Substitutions in a nanobody against an ACB domain

A protein surface that mixes exposed hydrocarbon with charged groups sets a binder two tasks: to cover the greasy parts closely, and to repay the polar groups for the water they lose. The site on this eukaryotic ACB domain-containing protein was such a surface, with aromatic and aliphatic side chains, several lysines and an aspartate spread over helices and loops.

Target sequence: MPKTFEEAAAAIKDWNPTNQPSNDDKLTIYALYKQATVGDNNTPRPGMFDLTGKAKHDAWTAKKGLSQEDAKAAYVAEVERQMSVYQ

Starting binder, a nanobody of 124 residues: EVQLVESGGGLVRAGGSLRLSCAASLRIGPGYTLTMGWFRQDPGKEREFVAAINLVLDITSYPDSVKGRFTISKDNARNAVYLQMNNLKPEDTAVYYCAVRIENFLRPESRLYWGQGTQVTVSS

Co-folded model of the target and the binder:
């Protein structure tokens, strides 16, 4: 049985693989989670020193237009993909 | 407790170069990231952003006033960053403060730490 969105989110919370995901993969999980839970990003872009926030903001903004339901499905698939790739 | 060790300041003539360094004595856990960089401050003014680099994402940021003259780089093994300052101008004279922001990709919390400052003086 595939994970529900809630199960995938819970699994990520405690997930600590020895081989850490790439930066792009970390941002993809974050962006899909935000699109799934909030929807389109309407927040202002962070300032020059908040570089992590800029990367997160831009990754979430790139998901604009994806419905919350479709973002939940994409999030689950991405969590399962990353957990199979990173051990 | 986080300690920041800054060095590299001093007196230089206009057109010269200096290299600042800042090392952070800290451990961060998985899923955390560091942004390190510098701000500078003239007496009686607010701190001005100078440069930043995120040690995990490997992205940088500069204001227009220093673009092309200043370059920030990193050494992940030491949690350290270096600011190469070229073609210095009298307007660059200030106390330069190292700053470290610790963040997590999944949690909203962040912590910001400041160094004690190092003087950079650029004479005409």
């Amino acid at each position: 049985m595939p994970k529900t969105f809630e199960e995938a989110a819970a699994a990520i919370k405690d997930w600590n693989p020895t081989n850490q995901p790439s930066n792009d993969d970390k941002l993809t999980i974050y962006a899909l989670y935000k699109q799934a839970t909030v929807g389109d990003n309407n927040t202002p872009r962070p300032g020059m020193f908040d570089l992590t926030g800029k990367a997160k903001h831009d990754a979430w903004t790139a998901k604009k237009g994806l419905s919350q339901e479709d973002a939940k499905a994409a999030y689950v698939a991405e969590v399962e993909r990353q957990m199979s790739v990173y051990q | 407790e986080v300690q920041l060790v800054e060095s590299g300041g001093g007196l230089v003539r206009a057109g010269g170069s200096l290299r600042l360094s800042c090392a952070a004595s800290l451990r961060i856990g998985p899923g955390y990231t560091l942004t390190m960089g510098w701000f500078r401050q003239d007496p009686g003014k607010e701190r001005e952003f100078v440069a930043a680099i995120n040690l995990v994402l490997d992205i940088t940021s500069y204001p227009d006033s220093v673009k092309g003259r200043f370059t920030i780089s990193k050494d992940n093994a030491r949690n350290a960053v270096y600011l190469q300052m070229n073609n210095l101008k009298p307007e660059d004279t200030a106390v330069y403060y190292c700053a470290v922001r610790i963040e997590n990709f999944l949690r909203p919390e962040s912590r910001l730490y400041w160094g004690q400052g190092t003087q950079v003086t650029v004479s005409s």

Residues are numbered sequentially along each chain, not by an antibody scheme. All structures and effects on binding were computational predictions, and none was measured.

At the start, binder T35, F39, F49, A52, A99 and R101 surrounded the target's own F49, while T35, A52, N54 and I59 lay against target L51. In CDR3, binder F105 rested on target K26, L27 and K56. Each candidate was built from the best design so far, called the working design, and compared with it.

Given P108D in CDR3, the first candidate was expected to surpass the starting design in binding. The proline had made no steady contact, whereas the aspartate formed a hydrogen bond to target Y30 and a salt bridge with target K34. Binder R101 also gained contact with target D50, and R107 a backbone hydrogen bond to target K56. A carboxylate probably suited this spot because a hydroxyl donor and a positive charge were both within reach. The candidate became the working design.

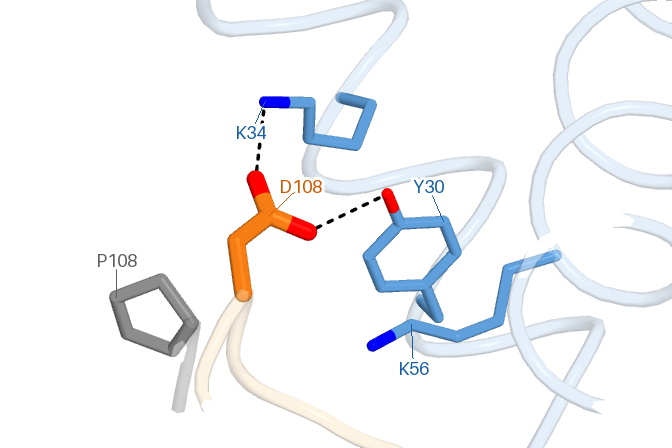
P108D near target Y30, K34 and K56, with the old side chain gray, the new one orange and target residues blue. These views use one predicted model apiece and draw its polar contacts as dashes; the text goes by what most predictions agree on, which may be fewer bonds.

For G31N, V56Q and F105L together, predicted affinity was greatly improved. The CDR1 glycine had only grazed target K26, but the asparagine hydrogen-bonded to it, as did the backbone of binder P30. Binder T33 traded packing on target T52 for a hydrogen bond. Q56 in CDR2 kept the valine's backbone bond to target N23, and L105 covered target N23, K26 and L27 as the phenylalanine had. The added polar bonds were a plausible source of the gain, though no single substitution could be credited. All three were carried forward.

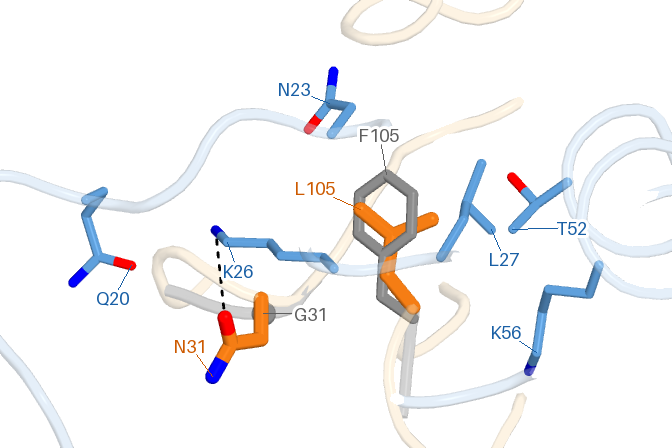
F105L and G31N with target Q20, N23, K26, L27, T52 and K56.

The candidate with A52R, L106Y and R107W was modelled to bind far more weakly than the working design. In CDR3, Y106 added target I12 to the leucine's contacts, and W107 spread over target A9, I12, K13 and Y33. In CDR2, however, R52 lost the alanine's packing on target F49 and L51, and binder T35 and F49 lost contacts with the same loop. A long, charged side chain may have disrupted a snug hydrophobic fit that new contacts elsewhere could not replace. The candidate was dropped.

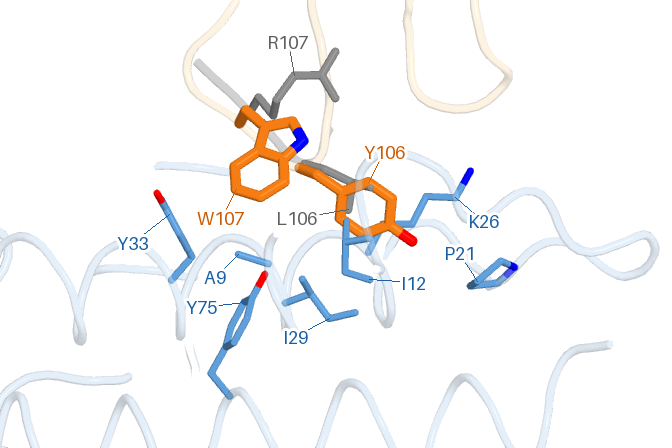
L106Y and R107W among target A9, I12, K26, I29 and Y33.

With T35S, L106I and R107K, binding was expected to roughly equal that of the working design. Serine, lacking the threonine's methyl group, only brushed target F49 and L51. I106 still lay against target K26 and I29, and K107 kept the bond to target K56, which came from the backbone and so needed no particular side chain. These conservative changes were not kept.

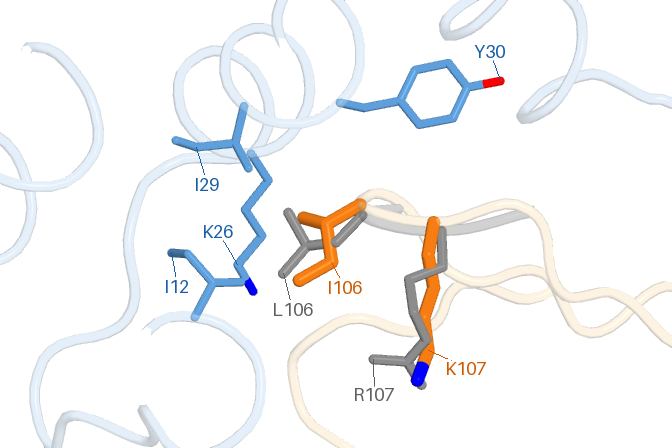
L106I and R107K beside target I12, K26, I29 and Y30.

For L105A alone, predicted affinity was severely compromised. Of the leucine's partners, target N23, K26 and L27, the alanine reached only K26. Binder N31 also lost its hydrogen bond to K26, and binder D108 lost a salt bridge with target K56 that had been present in the working design. The leucine therefore seemed both to fill space and to hold neighboring polar groups in register. It was retained.

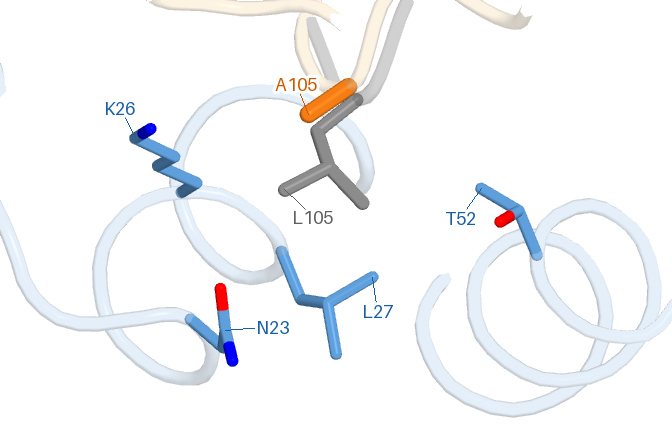
L105A against target N23, K26, L27 and T52.

The G37Y and L105K candidate was predicted to bind much more weakly. It could not be placed on the target with confidence, so there were no new contacts to interpret. Binder G37 had sat at the edge of target F49, where a tyrosine might have lacked room, and the lysine put a charge where leucine had packed beside target K26. Either could have been responsible, and neither was kept.

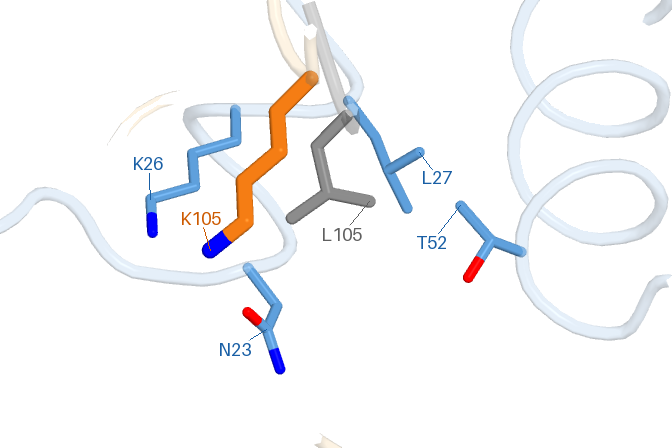
L105K with target N23, K26, L27 and T52.

Given T35D, L105K and L112N, the candidate was expected to fall far short of the working design. D35 made hydrogen bonds to target L51 and T52, but no longer packed on target F49 and sat near the like charge of target D50. K105 bonded to target N23, but left L27 and brought its positive charge close to target K26. N112 lost the leucine's faint touch on target F49. Repulsion and lost packing probably outweighed the new bonds, and the set was discarded.

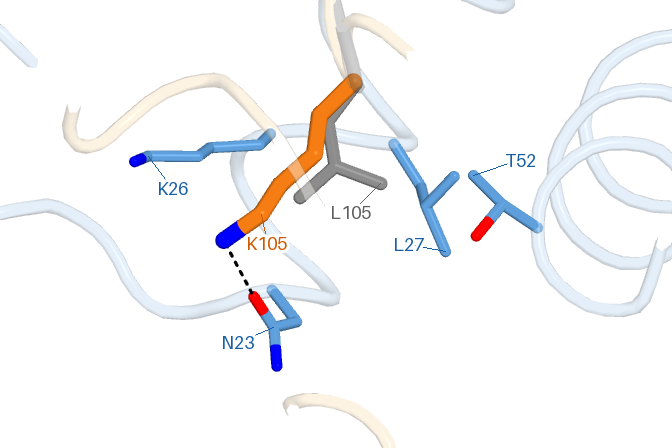
L105K near target N23, K26, L27 and T52.

For D108R, predicted affinity was compromised. The aspartate had engaged target Y30 and paired with both target K34 and K56, while the arginine merely skimmed K56. This lone charge reversal suggested that the two lysines favored an acidic partner over another cation. D108 stayed.

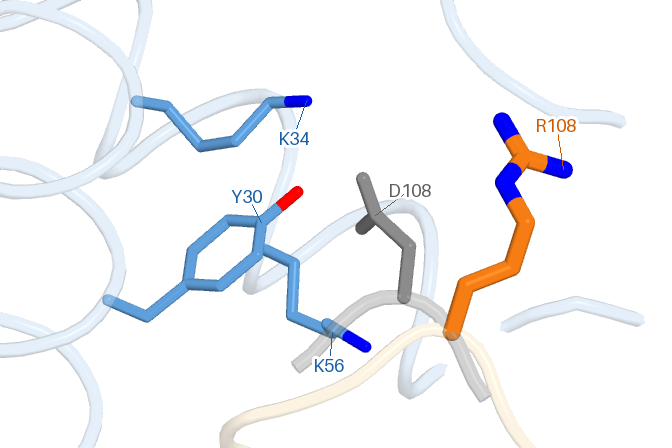
D108R beside target Y30, K34 and K56.

The candidate combining L105H and D108Y was modelled as a far weaker binder, and it had no reliable docked position. The substitutions removed both the leucine that covered target N23, K26 and L27 and the carboxylate that served target Y30, K34 and K56. The result agreed with the earlier single changes at these positions, though contacts could not explain it directly. Neither was adopted.

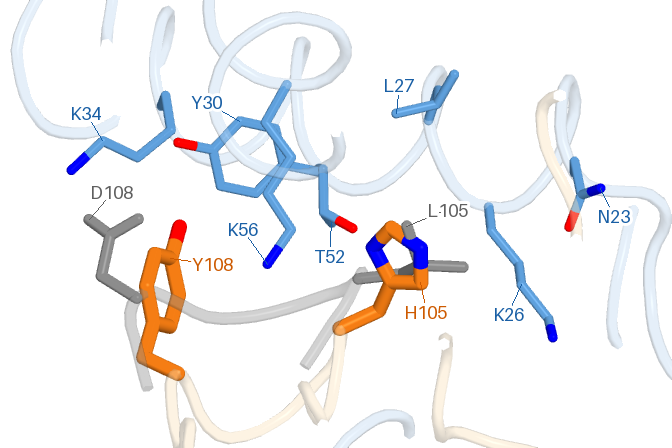
L105H and D108Y with target N23, K26, L27, Y30, K34 and K56.

Given T35V, the candidate was expected to match the working design in binding. Valine has nearly the shape of threonine, and it packed on target F49 and L51 in the same way. The hydroxyl thus appeared dispensable, but removing it brought no advantage, and T35 remained.

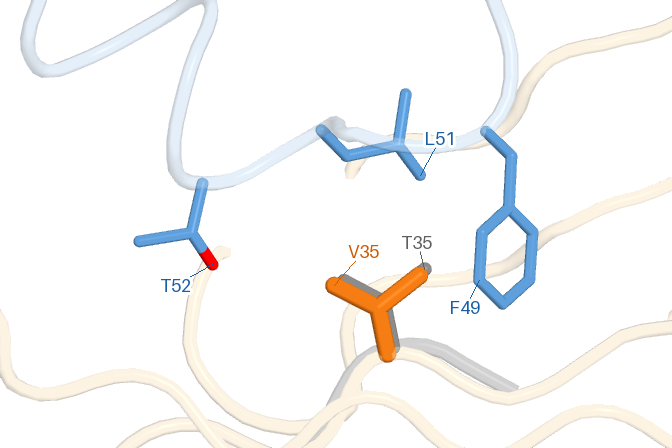
T35V against target F49, L51 and T52.

For I59M, R107Y and D108Q, predicted affinity was essentially unaltered. M59 stayed on target L51, and Y107 preserved the backbone bond to target K56. Q108 kept the hydrogen bond to target Y30 but gave up both salt bridges. A negative charge at 108 was therefore not indispensable, at least alongside these other changes, and the bond to Y30 may have carried part of the aspartate's value. The working design was unchanged.

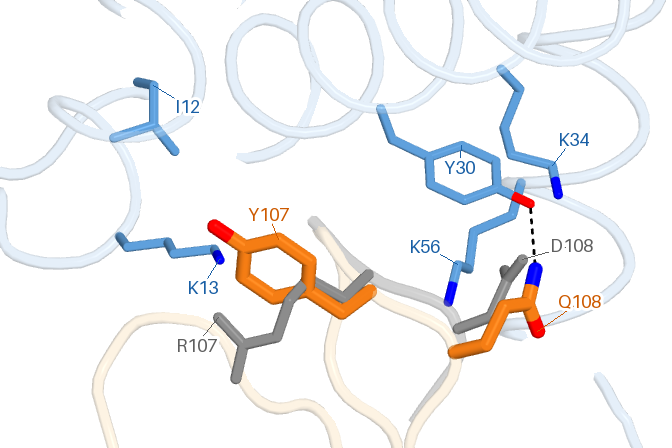
D108Q and R107Y near target I12, K13, Y30, K34 and K56.

The I59L candidate and the working design were predicted to bind about equally. Leucine packed on target L51 just as isoleucine and methionine had, suggesting that this CDR2 position accepted hydrophobic side chains of several shapes. I59 was left in place.

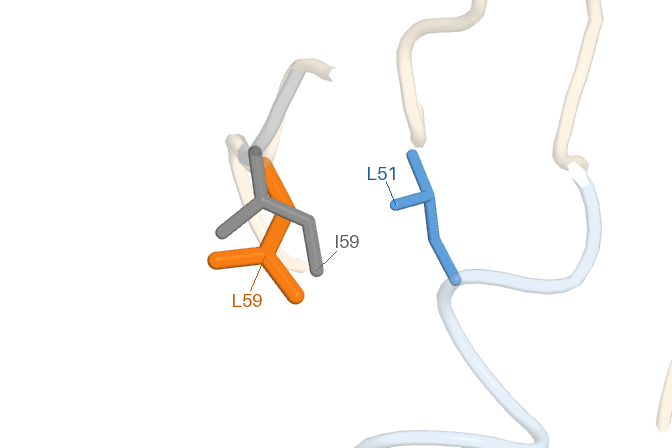
I59L beside target L51.

With N31Q and N54R, the candidate was expected to bind far less well than the working design. Q31, longer by one methylene, lay against target N16 instead of bonding to target K26. R54 still touched target L51 but lost the asparagine's hydrogen bond to target T52. The bonds from binder P30, T33 and Q56 disappeared too, despite some new CDR3 contacts. The short amides probably supported a network that depended on exact reach, although their roles were not separated. Both asparagines were retained.

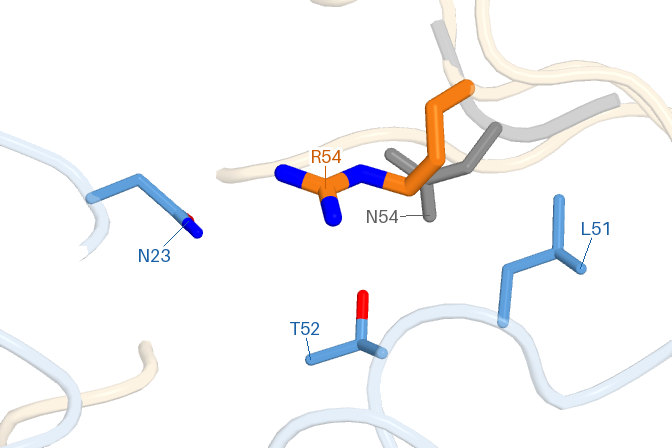
N54R with target N23, L51 and T52.

For N31G, I59L and D108N, predicted affinity was sharply reduced. Target K26 lost its hydrogen bonds to binder positions 31 and 30. N108 found no lasting partner, unlike the longer glutamine, which had reached target Y30. Binder R101 and E103 also lost contacts with target D50 and K56, respectively. Since I59L had been neutral alone and still packed on target L51, the changes at 31 and 108 were the likelier causes. The candidate was set aside.

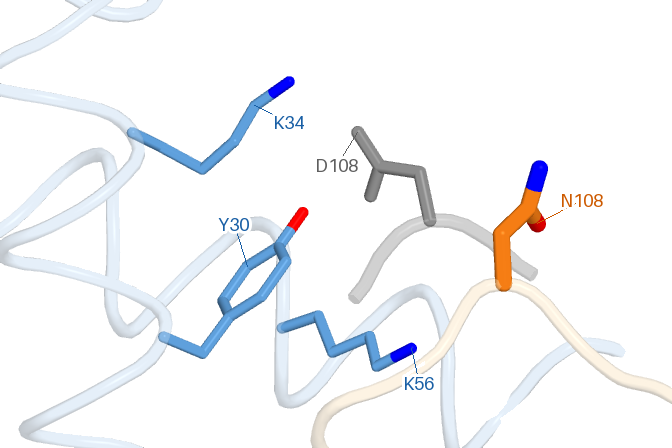
D108N near target Y30, K34 and K56.

The candidate carrying T35W, N104W and L105Y was computed to bind far more weakly, with no trustworthy arrangement of the complex. Binder T35 had fitted against target F49 and L51, N104 had made a backbone bond to target K56, and L105 had nestled by target K26 and L27. Three large rings may have crowded these close approaches, but no contacts were available to show it. None was carried forward.

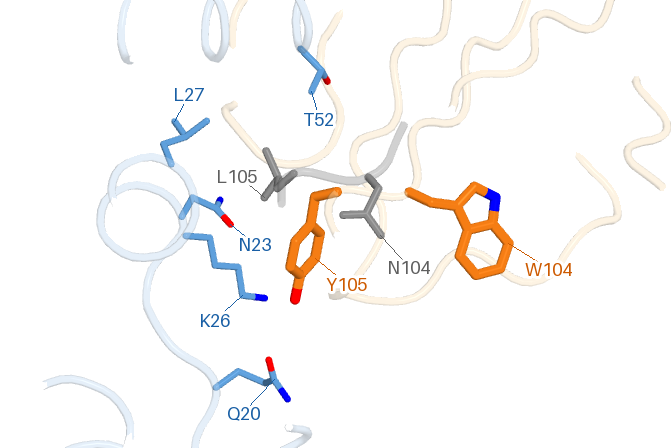
L105Y and N104W, with the candidate laid onto the working design's pose, near target Q20, N23, K26, L27 and T52.

Given P30V and L106I, binding was expected to be on a par with the working design. V30 reproduced both the proline's packing on target Q20 and its backbone bond to target K26, so the ring seemed unnecessary. I106 kept target K26 but lost I29, at no evident cost. The working design stood.

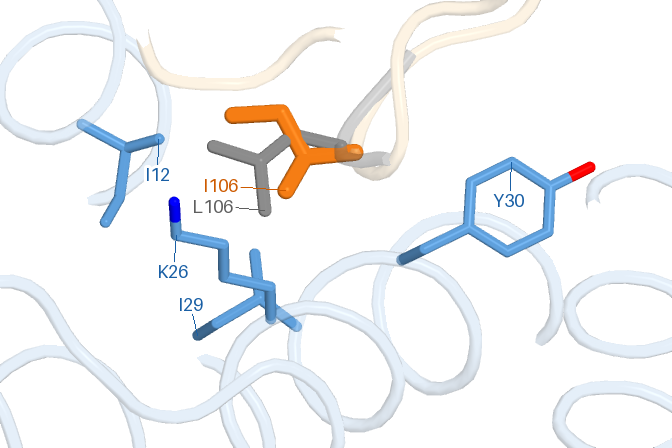
L106I beside target I12, K26, I29 and Y30.

For R101F, predicted affinity was about the same. The phenylalanine packed on target F49 and D50 as the arginine had, without its salt bridge to D50. Binder E103 meanwhile exchanged its salt bridge with target K56 for a hydrogen bond to the backbone of target G53. Packing seemed to matter more than charge at 101. The substitution was not taken up.

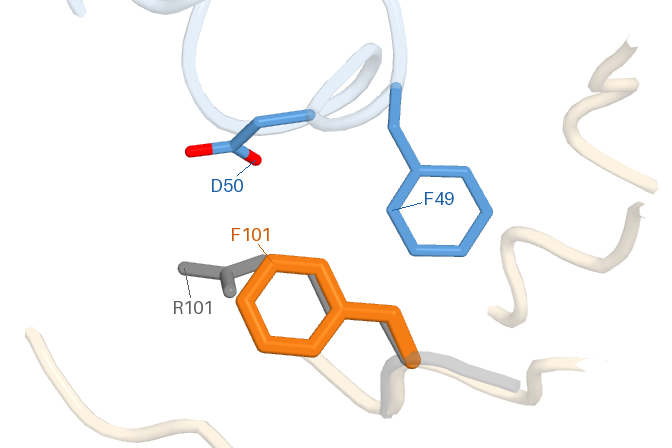
R101F against target F49 and D50.

The candidate with R101L and E103T was predicted to bind more tightly than the working design. L101 maintained the packing on target F49 and D50, and T103 stayed on target T52. The glutamate's closeness to the like charge of target D50 was gone, but so were the salt bridges from binder 101 to D50 and from binder 103 and 108 to target K56. Relieving repulsion and burying fewer charges may have more than repaid those losses, though neither substitution was tested alone. Both were kept.

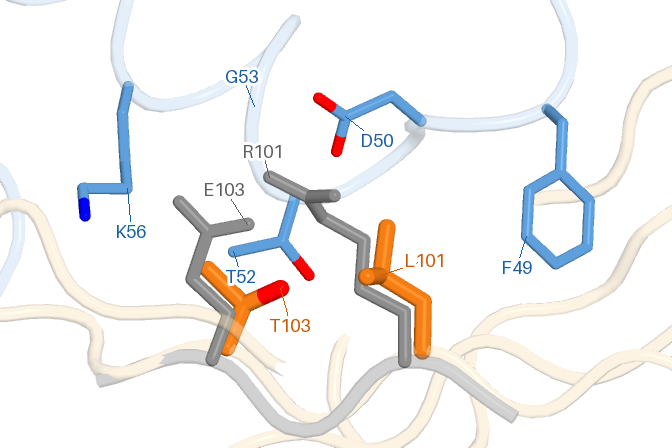
E103T and R101L with target F49, D50, T52, G53 and K56.

That candidate was the best overall. It carried G31N, V56Q, R101L, E103T, F105L and P108D, had a confidently modelled interface, and was predicted to bind far better than the starting design.

Final sequence: EVQLVESGGGLVRAGGSLRLSCAASLRIGPNYTLTMGWFRQDPGKEREFVAAINLQLDITSYPDSVKGRFTISKDNARNAVYLQMNNLKPEDTAVYYCAVLITNLLRDESRLYWGQGTQVTVSS

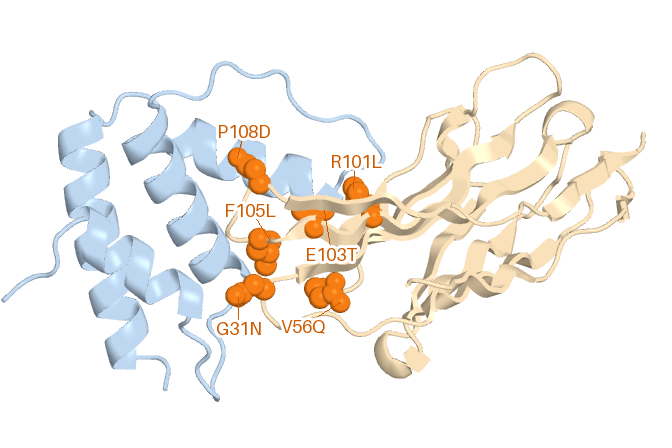
The whole final complex, with the target pale blue, the binder pale orange and side chains that differ from the start as orange spheres.

For this target, the predictions favored a close, largely hydrophobic enclosure of target F49 and L51. It came from small side chains at binder 35 and 52, framework aromatics at 39 and 49, and hydrophobic residues at 59 and 101. They favored leucine at binder 105 against target N23, K26 and L27, where alanine was too little. Around this packing, the preferred design had short hydrogen-bonding side chains: N31 for target K26, T33 and N54 for target T52, and D108 for target Y30 and K34, with a neutral threonine at 103 near target D50. Binder 30, 59, 106 and 107 allowed some variety.

The predictions argued against arginine at binder 108 and against shrinking 105. Less certainly, because these came in combinations, they disfavored like charges beside target K26 or D50, bulky residues at binder 35, 37 or 52, and replacing the asparagines at 31 and 54. Extra contacts or salt bridges did not by themselves raise predicted affinity, and the favored designs all kept the central packing and its surrounding hydrogen bonds together.